# Antibody Fv mutants against a C-type lectin domain-containing protein

Target, a C-type lectin domain-containing protein: MRANHLDNAFLMSVWKCCPEGWRPFQESCYYFSDDQMPWNESQQKCSGMGSQLVVINTEAEQEIQMKYRQNGINLYIGLQAQEAGQWRWADQTPYNVTAAFWRPGEPSDDPNELCVVIHHKTENLQNWNDVPCTTRSSRICETAAETL

Starting Fv, numbered sequentially along each chain: VH: QVQLVQSGAEVKKPGASVKVSCKASGYNFAYSILHWVRQAPGQGLEWMGTIYVYSVRTNYAQKFQGRVSMTRDTSTSTVYMELSSLRYEDTAVYYCARFSRYGYTGGVPQFGSGLDYWGQGTLVTVSS VL: QSVLTQPASVSGSPGQSITISCTGTSSDVGRYDSVSWYQQHPGKAPKLMIYEDDFRYSGVSSRFSGSKSGNTASLTISGLQAEDEADYYCFSFIGNNHAVFGGGTKLTVL

Co-folded model of the target and the binder:
């Protein structure tokens, strides 16, 4: 486990830790997988690591994937729908369309495309693309950083 | 084979409306996305708007807001573009085009690629 | 308002290479999505040549290639042939689910 120094609003430094191979940001640790699988299996893999598919609430969080992602691979995030257009985060955080980072023209409203990847090609923050949940893709897992 | 077949040429007077049809075949029309694009004589291509066939969601270029309406009929696999309050400068060839949502490179799926199939175009002439 | 600027015309001789540019304004930075390129012969509907900046559409000759750097996308045609004489358009989504074509470039071969 590697410790990182995080300065914040508390008048003193606090050490936060992430497991080896995880990338720290603010209060969270992020894991970018090498293996590819459908969305449900991706969520199960994150859960088995004490984590969940990433929930992206801010531009700063969205920027993390640009910094650490491997070129040429799509990455599942924790956004899913039960019906076209009814997006929900895996952790029950409310979906906010104004805080979303869809590629222009997405989502497609295709009723078979109910899961979301970060698109491998797009060079800017608006890179979410809806896909069939059976699509094989890598994933981003997120967990809370542990205080030492 | 994917085909987009449009309705025939029309002559209209200023102030009238025109409704152009685009019948799709050879693919899953119900889940598709179509765009309308026009081209005035001797001019370039001009994007008019997009219709998401499944949801009927539309996005229109600001220039056409209030004058354009895009609809569809899934039972006939047809989209429609209606342009009202016609002016002389609306004389153009009107195209429908399918937005391809899939491509392929080295085993990595490509999503949201481009306008891969186009209708033959419909000439609309606005004259007195 | 967002504009994709292309040169009005370019020319080249058979066998040469030419490049057609498509430049967005600085206001397109951060709103930009990928660029596609279309070829249009007189009296015909446009044909998709390049999508997602640099991927050739199915059946398009390897003489056609695309690239993008910053706010400028480029279409390069190598080994020019007479049938390449056409109008060429770039296209991109520019935010708020709006899209735009470039003004078009007339390519003349000799």
């Amino acid at each position: 486990m590697r410790a990182n120094h995080l300065d914040n609003a508390f008048l003193m430094s606090v050490w936060k830790c992430c497991p080896e191979g995880w990338r720290p940001f603010q209060e969270s640790c992020y894991y970018f997988s090498d293996d590819q699988m459908p969305w449900n299996e991706s969520q199960q893999k994150c859960s088995g690591m004490g984590s969940q598919l990433v929930v992206i609430n801010t531009e700063a969080e969205q920027e993390i994937q640009m910094k650490y992602r491997q070129n040429g691979i799509n990455l599942y995030i924790g956004l899913q729908a039960q019906e076209a257009g009814q997006w929900r985060w895996a952790d029950q955080t409310p979906y906010n369309v104004t805080a979303a980072f869809w590629r222009p023209g997405e989502p497609s409203d295709d009723p078979n495309e109910l899961c979301v990847v970060i698109h491998h090609k797009t060079e800017n923050l608006q890179n979410w693309n809806d896909v069939p949940c059976t699509t094989r893709s890598s994933r981003i897992c997120e967990t809370a950083a542990e205080t030492l | 084979q994917v085909q987009l077949v449009q309705s025939g040429a029309e002559v209209k007077k200023p102030g009238a409306s025109v409704k152009v049809s685009c019948k799709a075949s050879g693919y899953n029309f119900a889940y598709s996305i179509l765009h309308w694009v026009r081209q005035a004589p001797g001019q370039g291509l001009e994007w008019m708007g997009t219709i998401y066939v499944y949801s009927v969601r539309t996005n229109y270029a600001q220039k056409f807001q209030g004058r354009v309406s895009m609809t569809r009929d899934t039972s006939t696999s047809t989209v429609y573009m209606e342009l009202s309050s016609l002016r002389y400068e609306d004389t153009a060839v009107y195209y429908c085009a399918r937005f391809s949502r899939y491509g392929y490179t080295g085993g990595v799926p490509q999503f949201g690629s481009g306008l891969d199939y186009w209708g033959q175009g419909t000439l609309v002439t606005v004259s007195s | 308002q967002s504009v994709l600027t292309q040169p009005a015309s370019v020319s080249g001789s058979p066998g040469q290479s030419i490049t057609i540019s498509c430049t967005g304004t600085s206001s397109d930075v951060g709103r930009y999505d990928s660029v596609s390129w279309y070829q249009q012969h007189p009296g015909k509907a446009p044909k998709l040549m390049i999508y997602e900046d640099d991927f050739r559409y199915s059946g398009v000759s390897s003489r056609f290639s695309g690239s993008k750097s910053g706010n400028t996308a480029s279409l390069t045609i190598s080994g020019l042939q007479a049938e390449d004489e056409a109008d060429y358009y770039c296209f991109s989504f520019i935010g708020n689910n709006h899209a735009v074509f470039g003004g078009g470039t007339k390519l003349t071969v000799l």

All structures, and all gains, losses and ties, are computed rather than measured.

## 1. Heavy-chain S113R

Heavy-chain S113, in CDR-H3, has no lasting contact with the target. The S113R mutant's predicted affinity increases, and it replaces the starting Fv as the reference.

The arginine forms a salt bridge with target E106, hydrogen-bonds to the target P104 backbone and lies against target R103 despite their like charges. These gains probably outweigh the loss of contacts between heavy-chain V108 and target H120, and between light-chain Y32 and target N124.

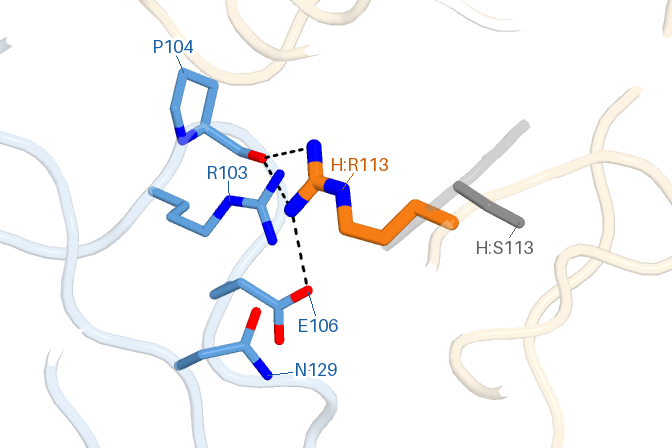
Heavy-chain S113R, with the old side chain in gray, the new one in orange and target R103, P104, E106 and N129 in blue. Dashes in these pictures mark polar contacts in a single prediction; a bond that most other predictions lack is treated as absent in the text.

## 2. Heavy-chain Y31S with light-chain F55Y/F93Y

Heavy-chain Y31 (CDR-H1) rests on target D110, P111 and N112. Light-chain F55 (CDR-L2) touches target K121, and light-chain F93 (CDR-L3) covers target P104 and G105. With these mutations, the Fv is predicted to grip the target more tightly than the reference, and all three are carried forward.

Heavy-chain S31 touches only target P111. Both tyrosines keep the old ring contacts, and light-chain Y55 adds a hydrogen bond to target H120. That bond may help, but no mutation can be credited alone.

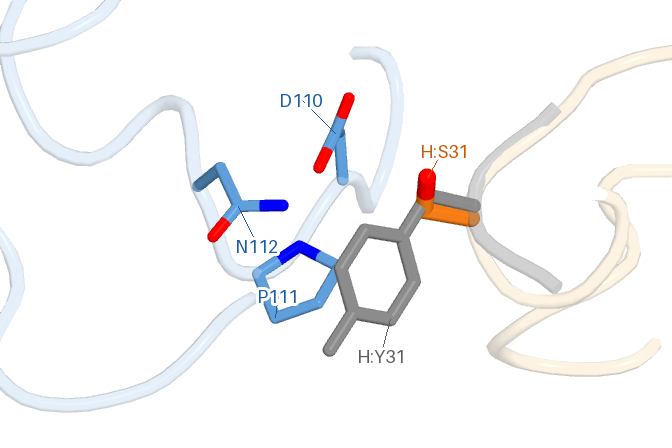
Heavy-chain Y31S beside target D110, P111 and N112.

## 3. Heavy-chain F111N

Heavy-chain F111, in CDR-H3, sits against target V131 and T135. The prediction for F111N is no change from the reference, so phenylalanine stays.

The asparagine finds no stable partner. Heavy-chain Y104 now meets target T135, which may offset the missing ring.

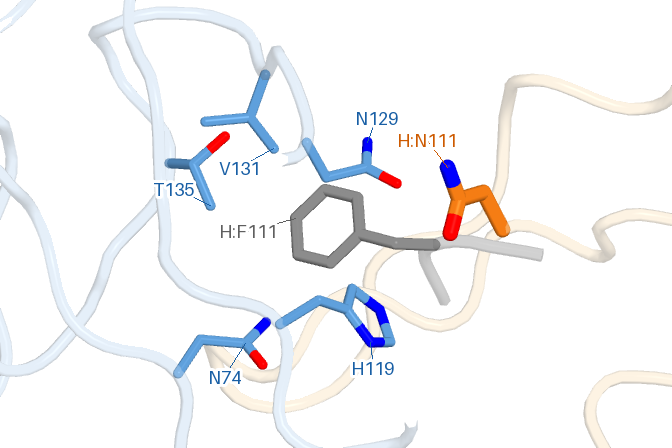
Heavy-chain F111N near target H119, N129, V131 and T135.

## 4. Heavy-chain R101K

Heavy-chain R101, in CDR-H3, forms salt bridges with target E106, E113 and D130, and hydrogen-bonds to target S108 and the D130 backbone. The R101K mutant is expected to bind about as tightly as the reference and is not adopted.

The lysine keeps only packing against target S108, so the contacts do not explain the tie. A positive charge near this acidic patch may be enough.

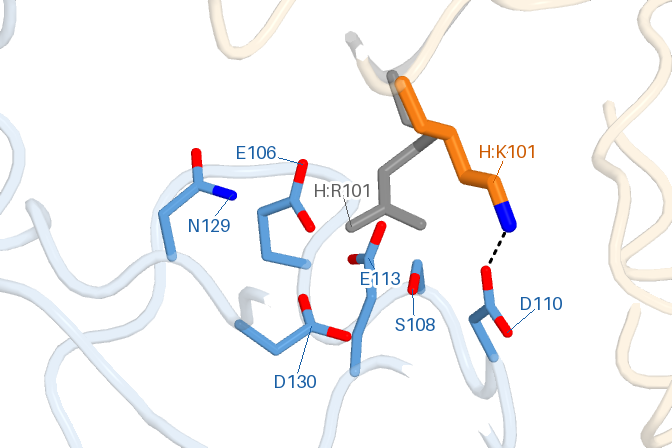
Heavy-chain R101K among target E106, S108, E113 and D130.

## 5. Light-chain Y93I

Light-chain Y93 lies over target P104 and G105. Predicted affinity is maintained with Y93I, and the reference stands.

The isoleucine touches only target P104, and light-chain S34 loses its hydrogen bond to target R103. Nonpolar contact with the proline seems to serve as well as an aromatic ring.

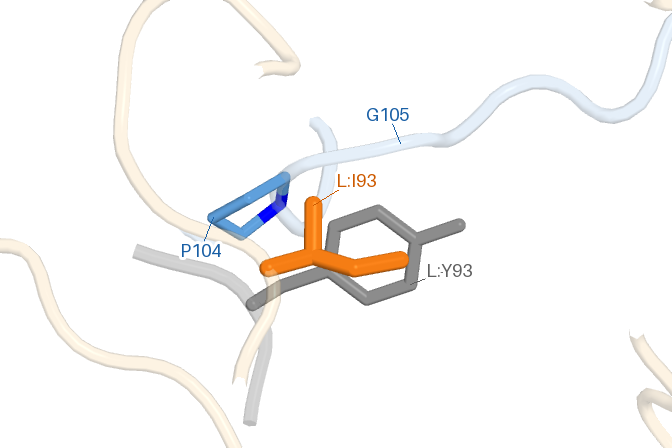
Light-chain Y93I beside target P104 and G105.

## 6. Light-chain G95S

Light-chain G95, in CDR-L3, makes no persistent target contact. Once G95S is made, the modelled grip is about as tight as that of the reference, which is retained.

The serine does not engage the target either, which probably explains the tolerance.

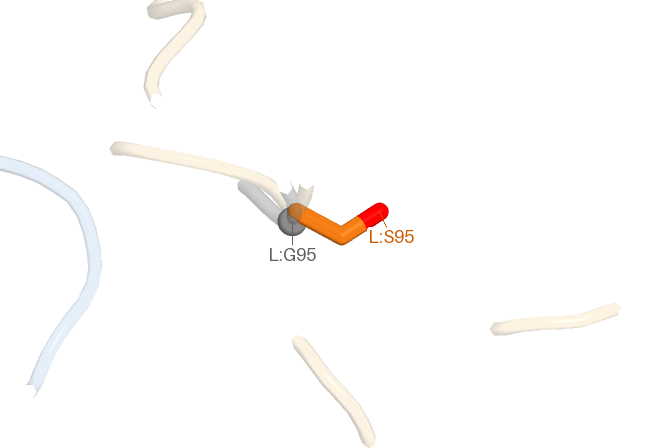
Light-chain G95S, with no target residue near enough to draw.

## 7. Heavy-chain I33L/Y52E with light-chain D54Y

Heavy-chain I33 (CDR-H1) touches target S108. Heavy-chain Y52 (CDR-H2) lies along target S108 and D109 and hydrogen-bonds to the target G105 backbone. Light-chain D54 (CDR-L2) forms a salt bridge with target K121. The prediction is a large regression from the reference, and the mutant is dropped.

No reliable bound structure emerges, so its contacts are unknown. Placing a glutamate beside target D109 and removing the charge partner of target K121 are both plausible causes, though neither is tested alone.

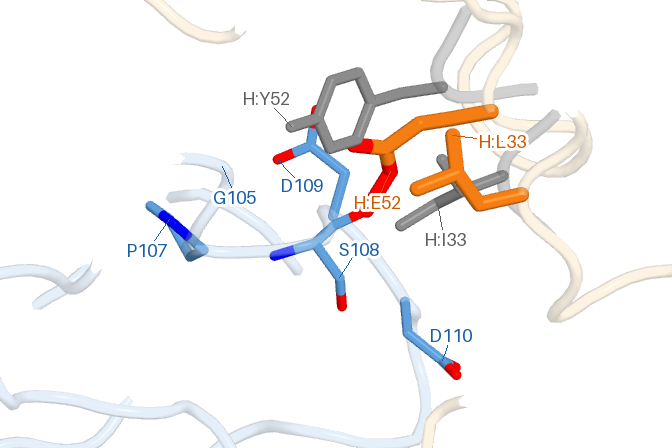
Heavy-chain I33L/Y52E with target G105, P107, S108, D109 and D110.

## 8. Heavy-chain R101M with light-chain Y32F/Y93M

Heavy-chain R101 pairs with target E106, E113 and D130. Light-chain Y32 (CDR-L1) grazes target N124, and light-chain Y93 covers target P104 and G105. This mutant is predicted to bind less tightly than the reference and is set aside.

Heavy-chain M101 rests on target E106 and S108 without salt bridges. Light-chain F32 still grazes target N124, light-chain M93 touches only target P104, and light-chain Y55 loses its bond to target H120. Since lysine is tolerated at heavy-chain 101, the lost charge is a likely cause, although the other mutations may contribute.

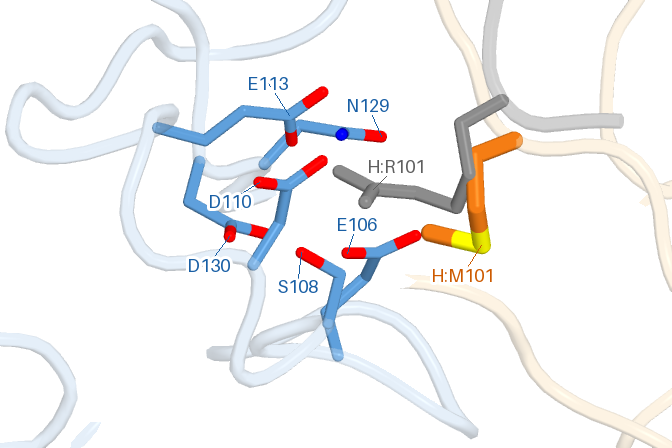
Heavy-chain R101M among target E106, S108, E113 and D130.

## 9. Heavy-chain S55A

Heavy-chain S55, in CDR-H2, touches target D109 and hydrogen-bonds to it. The S55A mutant's computed affinity decreases, so serine stays.

The alanine still touches target D109 but has no hydroxyl to offer the carboxylate. The missing bond probably explains the decline, which comes despite a new salt bridge between heavy-chain R101 and target D110.

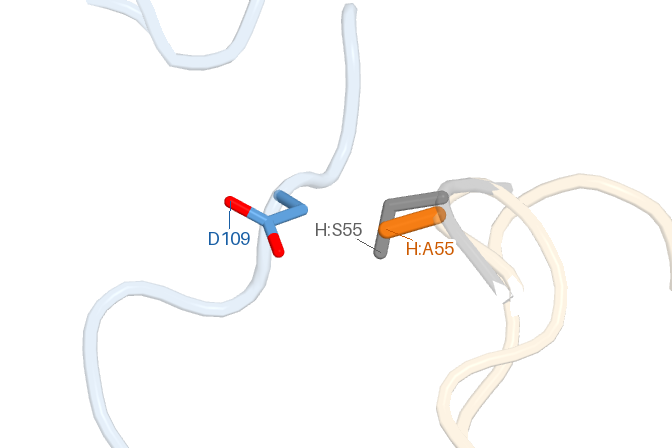
Heavy-chain S55A beside target D109.

## 10. Light-chain Y93R

The ring of light-chain Y93 rests on target P104 and G105. With Y93R, the Fv is expected to hold the target about as tightly as the reference, which remains in place.

The arginine, close to the like charge of target R103, bonds to the target P104 backbone and forms a salt bridge with target E106. Meanwhile, heavy-chain R113 loses its own bond to that backbone and its packing against target R103. The two Fv arginines appear to compete for one site.

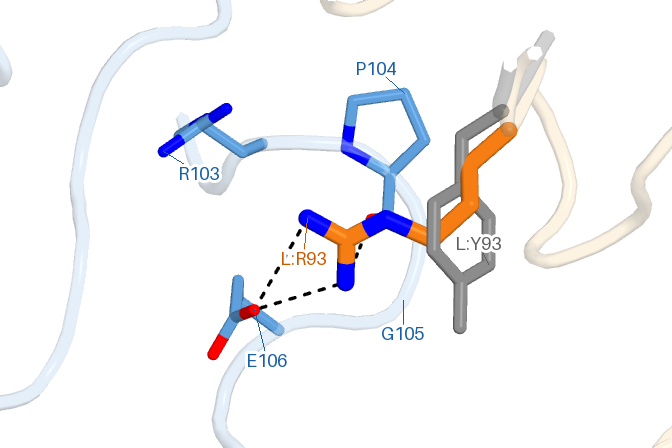
Light-chain Y93R with target R103, P104, G105 and E106.

## 11. Heavy-chain I33Y/Y102N with light-chain E52D

Heavy-chain I33 touches target S108, and heavy-chain Y102 (CDR-H3) touches target E113. Light-chain E52 (CDR-L2) forms a salt bridge with target R103 and leans on target K121. The computed result is a large step back from the reference, and none of the mutations is kept.

Heavy-chain Y33 hydrogen-bonds to target E106 and the G105 backbone, heavy-chain N102 bonds to target E113, and light-chain D52 keeps the salt bridge but leaves target K121. These mostly favorable-looking contacts do not explain the drop.

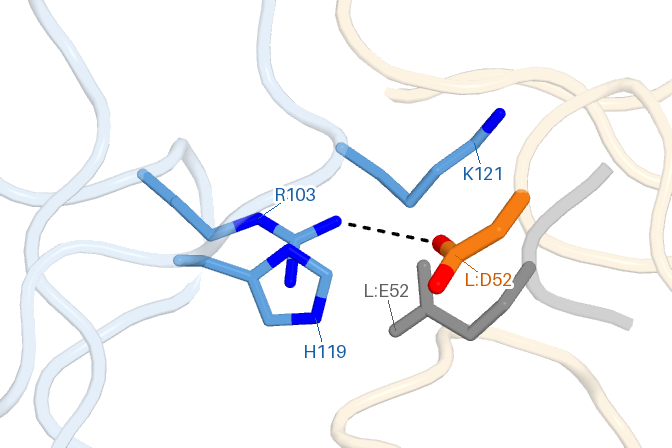
Light-chain E52D near target R103, H119 and K121.

## 12. Heavy-chain I33W/R101Y with light-chain D54L

Heavy-chain I33 meets target S108, heavy-chain R101 engages the target's acidic patch, and light-chain D54 pairs with target K121. The mutant is predicted to bind far less tightly than the reference and is discarded.

Its position on the target is uncertain. Removing charges that form salt bridges while adding bulk near target S108 could be responsible, but the effects cannot be separated.

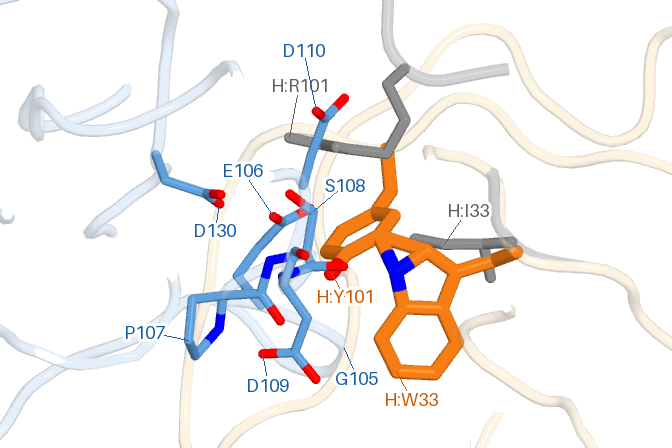
Heavy-chain I33W/R101Y, overlaid on the reference pose, near target G105, E106, S108 and D130.

## 13. Light-chain Y93V

Light-chain Y93 contacts target P104 and G105. Modelled affinity holds level with Y93V, and tyrosine stays.

The valine keeps only the target P104 contact, and light-chain E52 no longer touches target K121. Isoleucine, arginine and valine all reach that proline, which may be all this position requires.

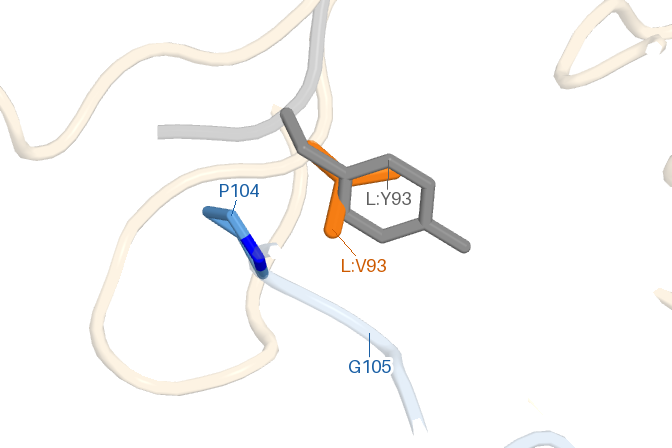
Light-chain Y93V beside target P104 and G105.

## 14. Heavy-chain S31N

Heavy-chain S31 touches target P111. Once S31N is made, the predicted grip about matches the reference, so the mutation is not carried forward.

The asparagine keeps that contact and also touches and hydrogen-bonds to target D110. The bond may only repay the cost of displacing water from these polar groups.

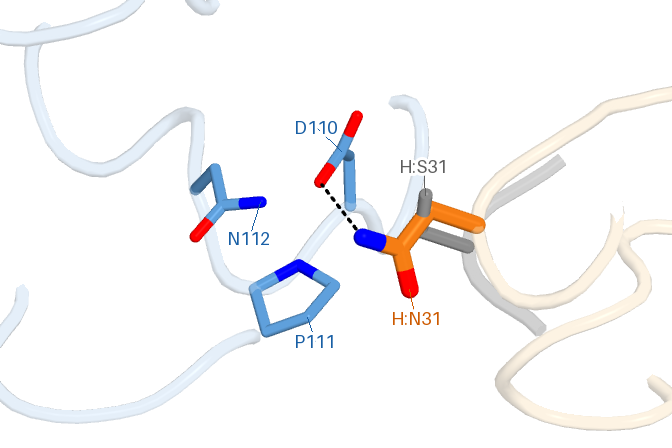
Heavy-chain S31N beside target D110, P111 and N112.

## 15. Heavy-chain P109N

Heavy-chain P109, in CDR-H3, has no consistent target contact. P109N is a predicted improvement on the reference and is kept.

The asparagine only brushes target Q36. Elsewhere, heavy-chain F111 trades target T135 for N129, and light-chain Y55 settles against target H120. The benefit may be indirect, with removal of the rigid proline letting the loop seat differently.

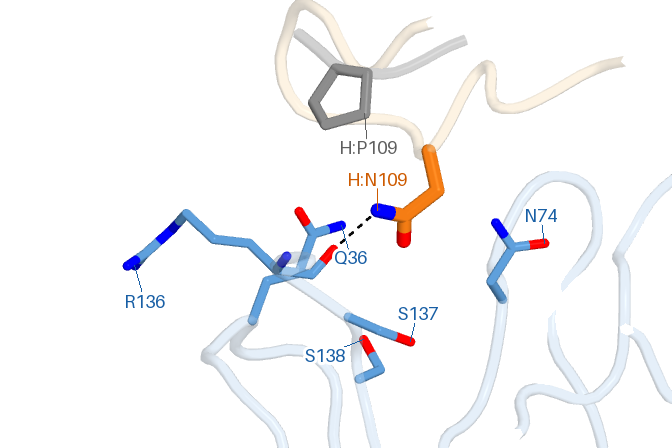
Heavy-chain P109N, with the earlier Fv overlaid on the new pose, near target Q36, N74 and R136.

## Final design

The best design carries heavy-chain Y31S/P109N/S113R and light-chain F55Y/F93Y. It is predicted to bind far better than the starting Fv, with a confidently modelled interface.

Final Fv: VH: QVQLVQSGAEVKKPGASVKVSCKASGYNFASSILHWVRQAPGQGLEWMGTIYVYSVRTNYAQKFQGRVSMTRDTSTSTVYMELSSLRYEDTAVYYCARFSRYGYTGGVNQFGRGLDYWGQGTLVTVSS VL: QSVLTQPASVSGSPGQSITISCTGTSSDVGRYDSVSWYQQHPGKAPKLMIYEDDYRYSGVSSRFSGSKSGNTASLTISGLQAEDEADYYCFSYIGNNHAVFGGGTKLTVL

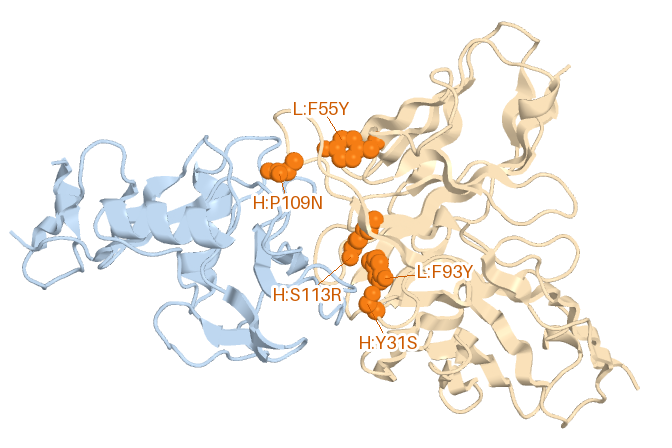
The final complex, with the target in pale blue, the Fv in pale orange and the mutated side chains as orange spheres.

## What the predictions favor

The modelled interface centers on the target loop from R103 to E113. Facing target E106, E113 and D130, the predictions favor positive side chains: arginine at heavy-chain 113 and arginine or lysine at heavy-chain 101. Target D109 is best served by a hydrogen-bond donor at heavy-chain 55, alongside the heavy-chain Y52 ring and R57 salt bridge. Target R103 and K121 pair with acidic light-chain D33, E52 and D54, while light-chain Y55 bonds to target H120.

Asparagine is favored over proline at heavy-chain 109. Light-chain 93 accepts varied side chains that reach target P104, and light-chain 95 and heavy-chain 31 and 111 tolerate the single mutations tried.

The predictions argue against removing the heavy-chain S55 hydroxyl. They also disfavor combinations that neutralize heavy-chain 101, or that replace heavy-chain I33 together with light-chain E52 or D54, although the individual culprits in those mutants remain unresolved.